# Exploring an antibody interface with a DUF3168 protein

The target, a DUF3168 domain-containing protein from Eubacteriales: MLEIAIKNILDEVTGLEVTPVFGVGEGPFITYTIIPINGGVVKQSQCEVKIIESDFDNALELREKVLKKLDMEDREPSLVDHDIVLRSGLAGGGSLYNDSIQMWEVSCIFIIKWRCK

The starting antibody Fv: VH: QVQLPESGPRLVKPSETLSLTCSVSGESISSSGGAWTWIRQHPGKGLEWIGNIFNNGITYYSPSLKTRLTISIDTSKNQFYLRLNSATAADTAVYYCARFVLIYKKKKKKLETKSVWGQGTTVTVSS VL: DIVMTQSPLSLPVTPGEPASISCRSSQSLLDSSGNNYLDWYLQKPGQSPQLLIYLASNRASGVPDRFSGSGSGTYFTLKISRVEAEDVGVYYCMQLFTTEFTFGQGTKVEIK

Predicted structure:
């Protein structure tokens, strides 16, 4: 499952327990949302990584860790997690302050090309 | 306390659109996490997940209903909706709205699921 | 999509007897952190479902300790150590591993 590979990668680079989009933490916490774009042997999916943190500088620090791993250069070898082989590139993002929970929401959007071994 | 009453017509004619509203109180859809969910239960049968909508507007639908199904949010009214086009007698069921959320406790490195369900509303599709 | 399969589908019990319900998933529900994304619900007659066990083995708030959950990966068990009359109803497992949830077929627990 691409979701497990993404979770494992994000847990490792951030040192947090990353959850699907319906997760909520006490802070900081990170969620992912994966939307299939197309199928086939090499599949394509959109992945939004949302960082929720009260301190904006800390949120940006976490964002840089995620970007360093998932905003891949063409020369980098594909990422492998169990039977998933993937390549990821940055496609968008943004920041907003959520007054209701008193936290920043910093988003990175990736396009992931992936396959099962 | 979060409450999720369902409302809408109890009788729908075949080929018409089944439309339901879930009114959310005690929590704000726009600022809360979690899955805002529709589930149905046919007479004498089990629970069937219909679809999720999240506060970012992304939707996921049951494959069997996907072509007829729309779930949407109105954050100003704190409501979310179910629309199922081209209703047939097979759509007769009790319809529930629900909220599912994974809560992460960083200090314990533990996840907890919480859920809240509406009371359910019976929709009959017949001539 | 992940298919959830419960057994048995019907379970008559005598009060004071133990009960055991199994649930199998078509895919592993275990993540790398050791979480199993499997919840158990009870729907009592005429009521909405209520959460009993979350993430395979944790009792929800207010749930009696006669209820316990176990299992990992693709096979899960709900146990009731001593069934009481108030425990009658239909028990469902539900996976929330993906954003497309699925329920098992349900296990109807009845007295006698």

H: and L: mark the binder's heavy and light chains, each numbered sequentially, and unprefixed residues belong to the target. At the start, heavy-chain and light-chain loops surround Phe22 in a target loop, while CDR-H3 pairs its backbone with Phe22 and Val24. CDR-H2 reaches the strand carrying Thr33 to Ile35, and CDR-L1 meets a helix at Lys7, Asn8 and Asp11.

All structures and effects described here come from computation, with none measured by experiment. Each round modifies the best design so far, called the reference.

## Round 1: H:Phe100→His/H:Leu102→Tyr/L:Asp31→Tyr

In CDR-H3, H:Phe100 grazes Phe22, while H:Leu102 packs against Pro20 and Phe22 and forms backbone hydrogen bonds with Phe22 and Val24. In CDR-L1, L:Asp31 makes a salt bridge with Lys7 but sits near the like-charged Glu17.

Our model estimates that these replacements greatly diminish binding, and it cannot place the variant confidently. Losing the salt bridge or crowding the backbone pairing could be responsible, but the three effects cannot be separated. The starting design remains the reference.

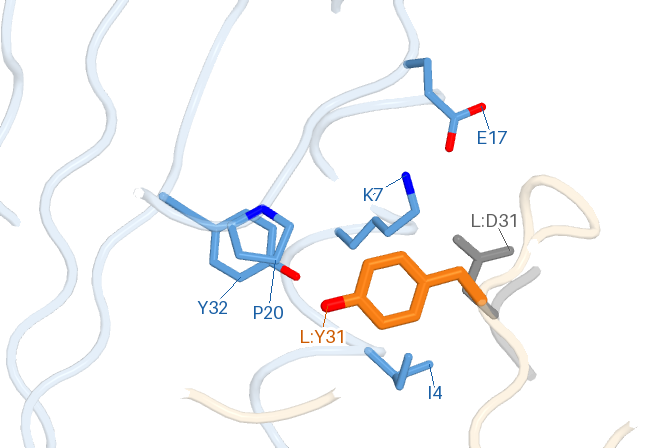
L:Asp31→Tyr is overlaid on the reference pose near Ile4, Lys7 and Glu17, with the old side chain gray, the new one orange and target residues blue. Dashes in these pictures mark polar contacts in a single prediction; a bond that most other predictions lack is treated as absent in the text.

## Round 2: L:Phe97→Tyr

L:Phe97, in CDR-L3, rests against Met1 and Ile4.

The variant is predicted to engage the target less strongly than the reference does. Tyrosine keeps Ile4 but loses Met1, and its hydroxyl finds no hydrogen-bond partner on the target. This greasy patch probably suits a wholly nonpolar ring, so phenylalanine stays.

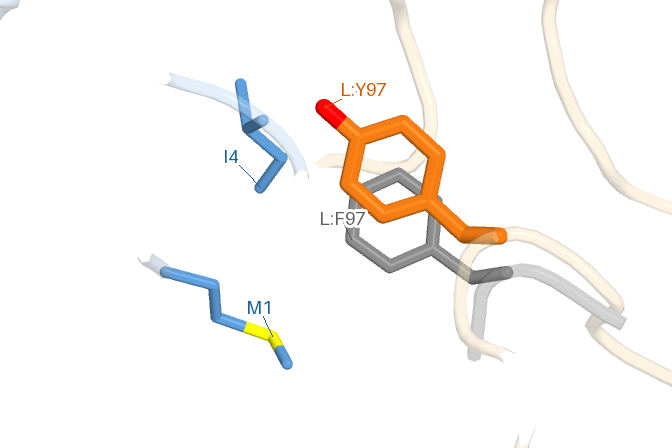
L:Phe97→Tyr is shown beside Met1 and Ile4.

## Round 3: H:Ser32→Tyr

H:Ser32, in CDR-H1, has no consistent contact with the target.

Against the reference, this replacement is predicted to give a better binder. The tyrosine packs against Phe29, Lys50, Ile52, Ile101 and Glu105 and hydrogen-bonds to Thr31, although L:Thr99 loses its contact with Phe22. A long aromatic side chain apparently covers strand surface that serine cannot reach. This variant becomes the reference.

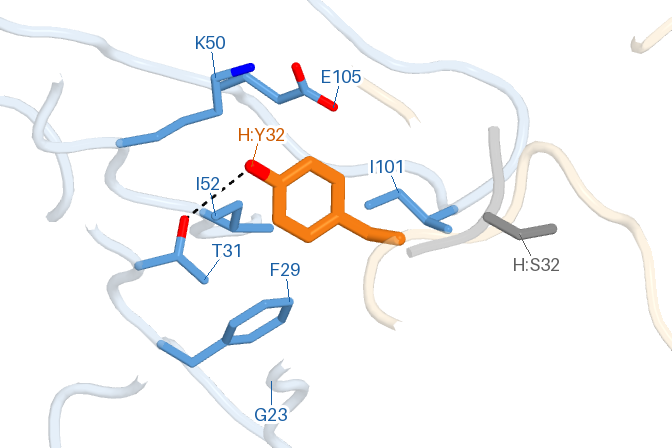
H:Ser32→Tyr is shown among Phe29, Thr31, Lys50, Ile52, Ile101 and Glu105.

## Round 4: H:Tyr32→Gly/H:Gly34→Ala/H:Asn56→Ile

H:Tyr32 covers the patch around Phe29 and Ile52, and nearby H:Gly34 shares a backbone hydrogen bond with Phe22. H:Asn56, in CDR-H2, hydrogen-bonds to Thr33.

The model estimates that the combination sharply weakens binding. The new glycine, alanine and isoleucine only brush Val24, Phe22 and Glu48, respectively. Aromatic packing and hydrogen bonds disappear together, which plausibly explains the drop without singling out one replacement. None is kept.

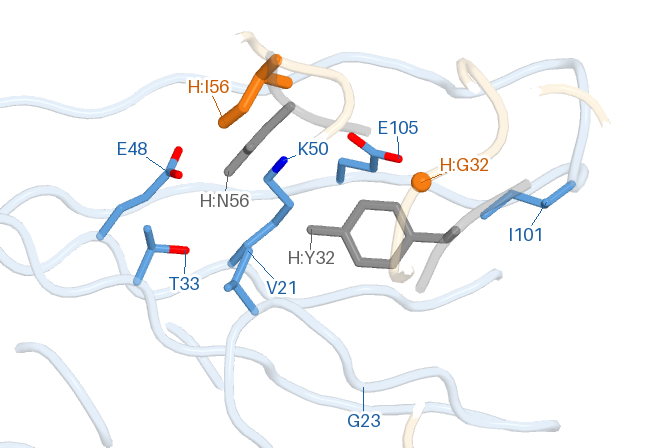
H:Tyr32→Gly and H:Asn56→Ile are shown with Thr33, Glu48, Lys50, Ile101 and Glu105.

## Round 5: H:Asn55→Tyr

H:Asn55 lies in CDR-H2 and makes no lasting contact with the target.

In the prediction, the variant engages the target more strongly than the reference does. The new ring packs against Val21 and its hydroxyl hydrogen-bonds to Lys50, so tyrosine seems well matched to a spot that is part nonpolar and part charged. Elsewhere, H:Tyr32 gains a hydrogen bond to Glu105, H:Lys106 reaches Leu16, and L:Thr99 regains Phe22. The replacement is carried forward.

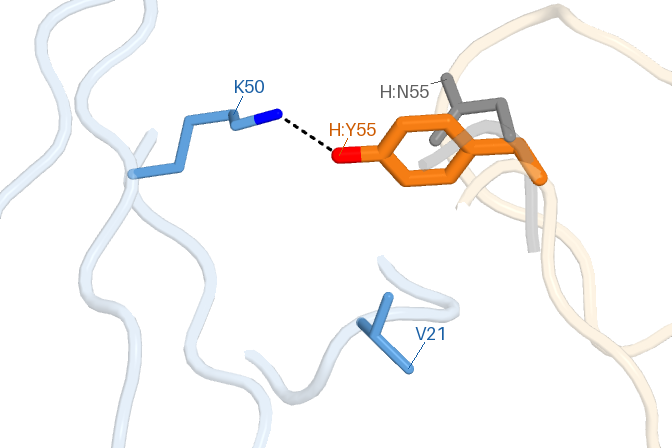
H:Asn55→Tyr is shown with Val21 and Lys50.

## Round 6: H:Tyr32→Trp

H:Tyr32 now packs against Phe29, Ile52, Ile101 and Glu105, and also hydrogen-bonds to Glu105.

Compared with the reference, tryptophan is expected to leave a poorer binder. It keeps those packing partners and adds Val24 and Lys50, but lacks the hydrogen bond. CDR-H3 also loses contacts with Glu26 and Leu16. Extra bulk apparently cannot make up for the well-placed hydroxyl, and tyrosine is retained.

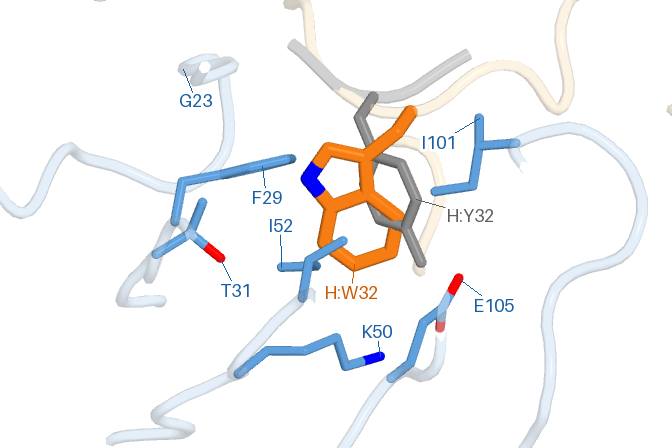
H:Tyr32→Trp is shown among Phe29, Lys50, Ile52, Ile101 and Glu105.

## Round 7: H:Tyr32→Arg

This replacement puts a positive charge where the tyrosine meets both hydrophobic residues and the acidic Glu105.

Our model estimates that it diminishes binding. Arginine forms a salt bridge with Glu105 and still touches Ile52, but it gives up Phe29 and Ile101 and brings its charge close to Lys50. Lost packing and repulsion probably outweigh the ion pair. The reference is unchanged.

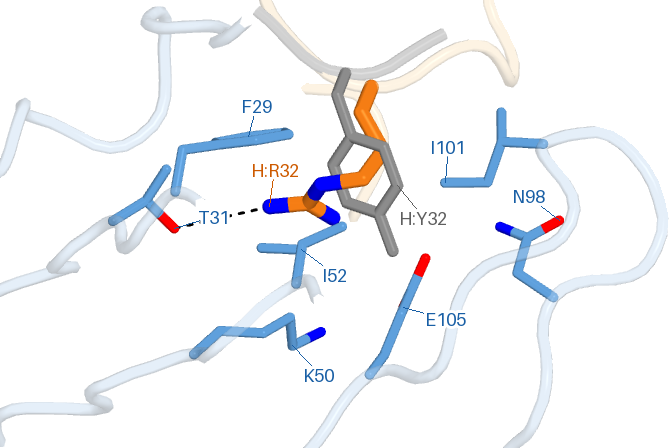
H:Tyr32→Arg is shown with Phe29, Lys50, Ile52, Ile101 and Glu105.

## Round 8: L:Ser32→Glu/L:Ser33→Arg/L:Leu96→Gly

In CDR-L1, L:Ser32 hydrogen-bonds to Asn8 through both backbone and side chain, and L:Ser33 hydrogen-bonds to Asp11 and Glu17. L:Leu96, in CDR-L3, packs against Phe22.

This variant is modelled as engaging the target more strongly than the reference does. L:Arg33 forms a salt bridge with Asp11 and hydrogen-bonds to the backbones of Asp11 and Leu16. L:Glu32 keeps the backbone bond to Asn8 but approaches the like-charged Asp81, and L:Gly96 hardly reaches Phe22. Contacts appear at Met1, Glu3 and Ile34, while CDR-H3 loses some at Glu26 and Leu16.

Arginine's fit to this acidic spot is an attractive explanation, though no replacement is tested alone. All three enter the reference.

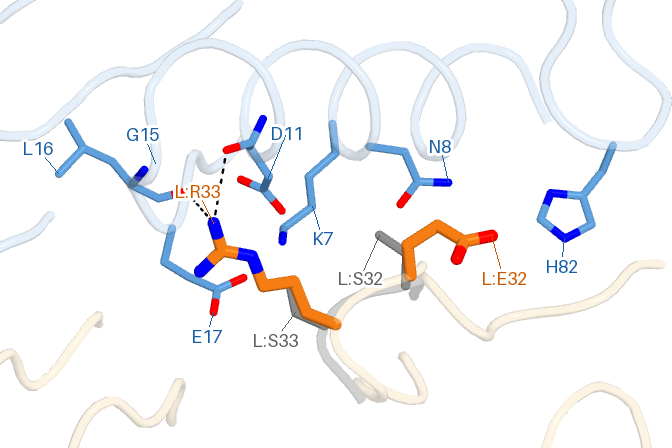
L:Ser33→Arg and L:Ser32→Glu are shown near Asn8, Asp11, Leu16 and Glu17.

## Round 9: L:Arg33→His

L:Arg33 holds Asp11 by a salt bridge and reaches the backbone of both Asp11 and Leu16.

Against the reference, histidine is predicted to make a far poorer binder, with no reliable bound pose. Being shorter and mostly neutral, it probably cannot reproduce arginine's network. The position appears sensitive, although this does not establish how much arginine gains over the original serine. Arginine stays.

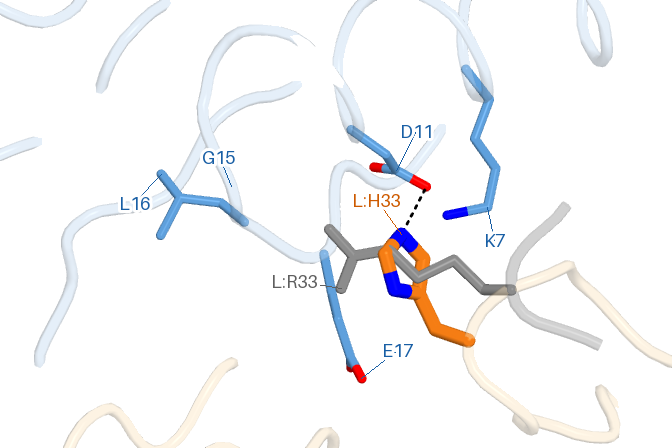
L:Arg33→His is shown near Lys7, Asp11, Leu16 and Glu17.

## Round 10: H:Tyr32→Asn

A small polar side chain replaces the ring that spans Phe29, Ile52, Ile101 and Glu105.

The model estimates a large loss of binding. Asparagine merely skims Val24, and across the interface L:Phe97 and L:Thr99 lose contacts with Glu3. Some new packing on Val24 and Lys7 does not compensate. Asparagine seems too short to supply either the packing or the hydrogen bond, so tyrosine remains.

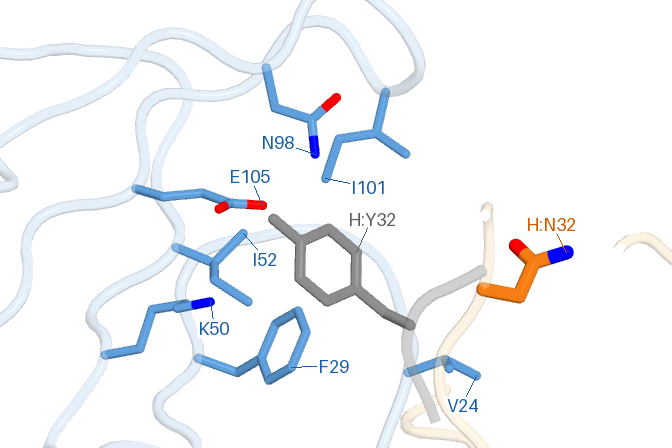
H:Tyr32→Asn is shown with Val24, Phe29, Ile52, Ile101 and Glu105.

## Round 11: L:Phe101→Ser

L:Phe101, in CDR-L3, is one of the side chains packed around Phe22.

The serine variant is predicted to engage the target much less strongly than the reference does, and no dependable pose emerges. Removing the ring would likely open a cavity beside Phe22 that a small polar group cannot fill. The replacement is dropped.

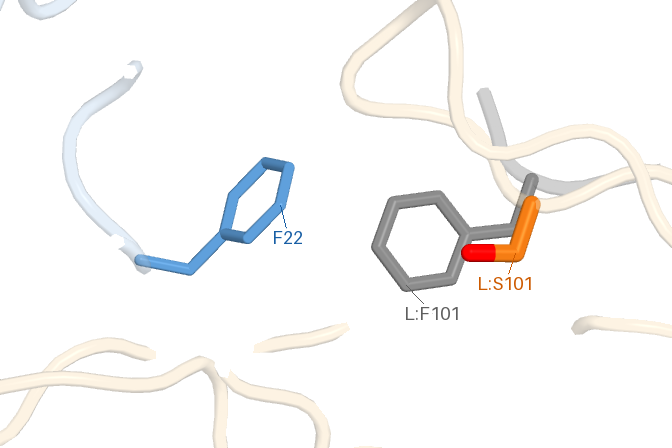
L:Phe101→Ser is overlaid on the reference pose beside Phe22.

## Round 12: H:Gly34→Lys

H:Gly34 lies close enough to Phe22 for their backbones to hydrogen-bond.

Relative to the reference, lysine is expected to leave a much poorer binder, and the complex cannot be modelled with confidence. There may be little room for any side chain here. That would also fit the bond's absence with alanine in round 4, though other replacements accompany that one. Glycine is kept.

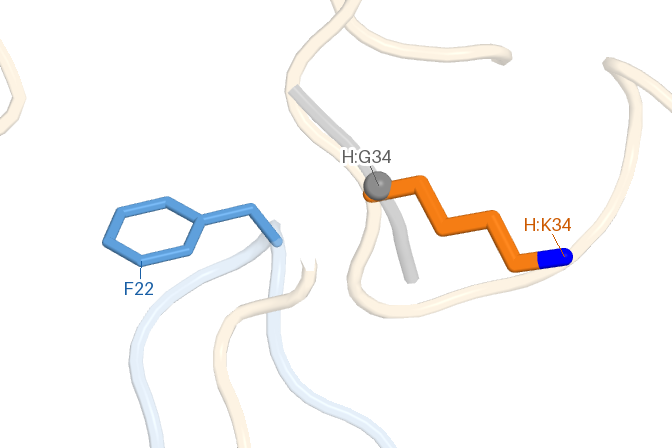
H:Gly34→Lys is overlaid on the reference pose next to Phe22.

## Round 13: H:Phe54→Leu

H:Phe54, in CDR-H2, packs against both Val21 and Phe22.

Our model estimates that leucine reduces binding. It keeps Phe22, which H:Tyr60 now also touches, but loses Val21. H:Tyr55 also leaves Val21, and H:Tyr32 leaves Glu105. The broad phenylalanine ring may therefore help position neighbouring side chains as well as making its own contacts. It stays in the reference.

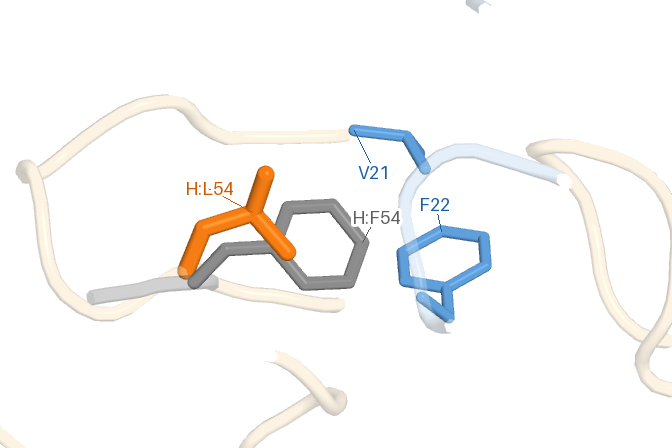
H:Phe54→Leu is shown with Val21 and Phe22, the reference overlaid on the variant's pose.

## Round 14: H:Tyr104→Arg

H:Tyr104, in CDR-H3, packs against Glu17 and pairs its backbone with Val24.

The variant is computed to engage the target far less strongly than the reference does. Arginine makes no stable contact, despite the chance to pair with Glu17, and CDR-H2 loses packing on Val21, Ile34 and Ile35. Another positive charge just before six consecutive lysines may unsettle the loop, though the contacts do not establish this. The replacement is discarded.

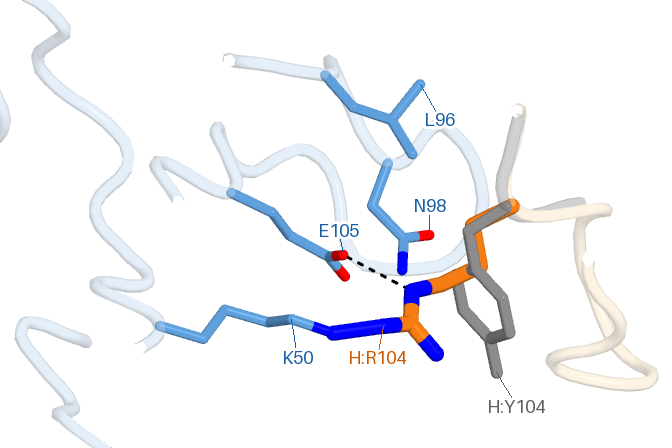
H:Tyr104→Arg is shown with the target's Lys50, Leu96, Asn98 and Glu105, the reference overlaid on the variant's pose.

## Round 15: H:Tyr104→Thr

The tyrosine that meets Glu17 and Val24 is exchanged for a small, neutral, branched residue.

Against the reference, threonine is predicted to give a poorer binder. It preserves both interactions and adds hydrogen bonds to the backbones of Val24 and Glu26, so local contacts do not explain the decline. The cost may lie farther away, where H:Tyr60 loses packing on Ile34, L:Tyr37 its hydrogen bond to Lys7, and L:Thr99 its bond to Glu3. Tyrosine is retained.

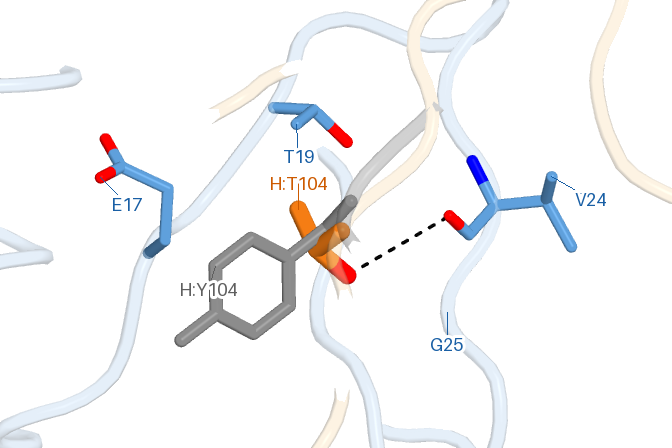
H:Tyr104→Thr is shown with Glu17, Thr19, Val24 and Gly25.

## Round 16: L:Ser28→Glu

L:Ser28, in CDR-L1, makes only glancing contact with Met1 and Ile4.

The model estimates that glutamate diminishes binding. It brushes the same residues and His82 without forming a salt bridge, while packing on Glu105 and Ile34 is lost elsewhere. An unpaired charge near a nonpolar patch may be unfavorable, but the contacts offer no clear cause. Serine stays.

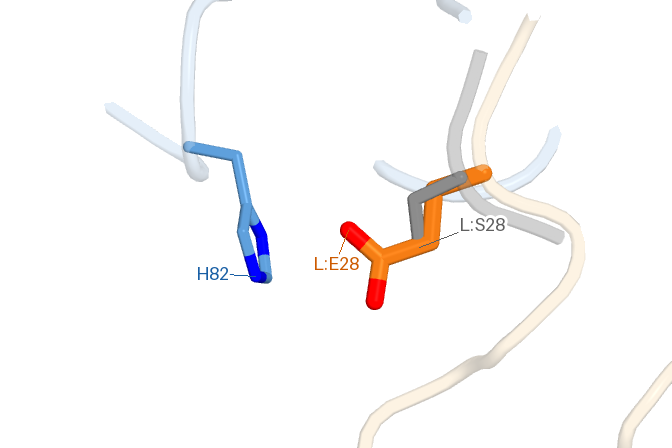
L:Ser28→Glu is shown near His82.

## The resulting design

The best design is the reference from round 8, carrying H:Ser32→Tyr/H:Asn55→Tyr/L:Ser32→Glu/L:Ser33→Arg/L:Leu96→Gly. It has a confidently modelled interface and is predicted to bind far better than the starting antibody.

Its sequence: VH: QVQLPESGPRLVKPSETLSLTCSVSGESISSYGGAWTWIRQHPGKGLEWIGNIFYNGITYYSPSLKTRLTISIDTSKNQFYLRLNSATAADTAVYYCARFVLIYKKKKKKLETKSVWGQGTTVTVSS VL: DIVMTQSPLSLPVTPGEPASISCRSSQSLLDERGNNYLDWYLQKPGQSPQLLIYLASNRASGVPDRFSGSGSGTYFTLKISRVEAEDVGVYYCMQGFTTEFTFGQGTKVEIK

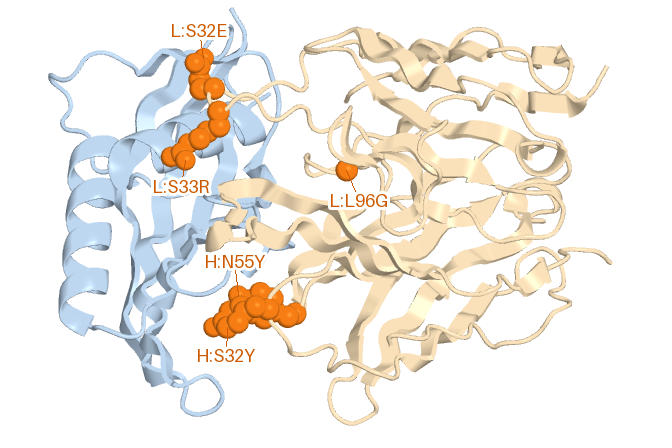
The whole final complex is shown with the target pale blue, the binder pale orange and side chains that differ from the start as orange spheres.

## What this target wants from a binder

The predictions favor aromatic packing around Val21 and Phe22, supplied by H:Phe54 and L:Phe101, together with close backbone pairing through H:Gly34, H:Leu102 and H:Tyr104. Glycine is the preferred choice at H:34, and tyrosine outperforms both alternatives tried at H:104.

Where nonpolar surface borders a charge, they favor tyrosine. H:Tyr32 covers Phe29, Ile52 and Ile101 while bonding to Glu105, and H:Tyr55 joins Val21 to Lys50. Along the helix, they favor nonpolar phenylalanine at L:97 against Ile4, and arginine over histidine at L:33 against Asp11. The individual value of L:Glu32 and L:Gly96 remains unresolved.

The predictions argue against shrinking the aromatic anchors, crowding the backbone pairing, or adding charge at H:32, H:104 or L:28. Extra local contacts alone are a poor guide, because a replacement can gain them while loosening the interface elsewhere.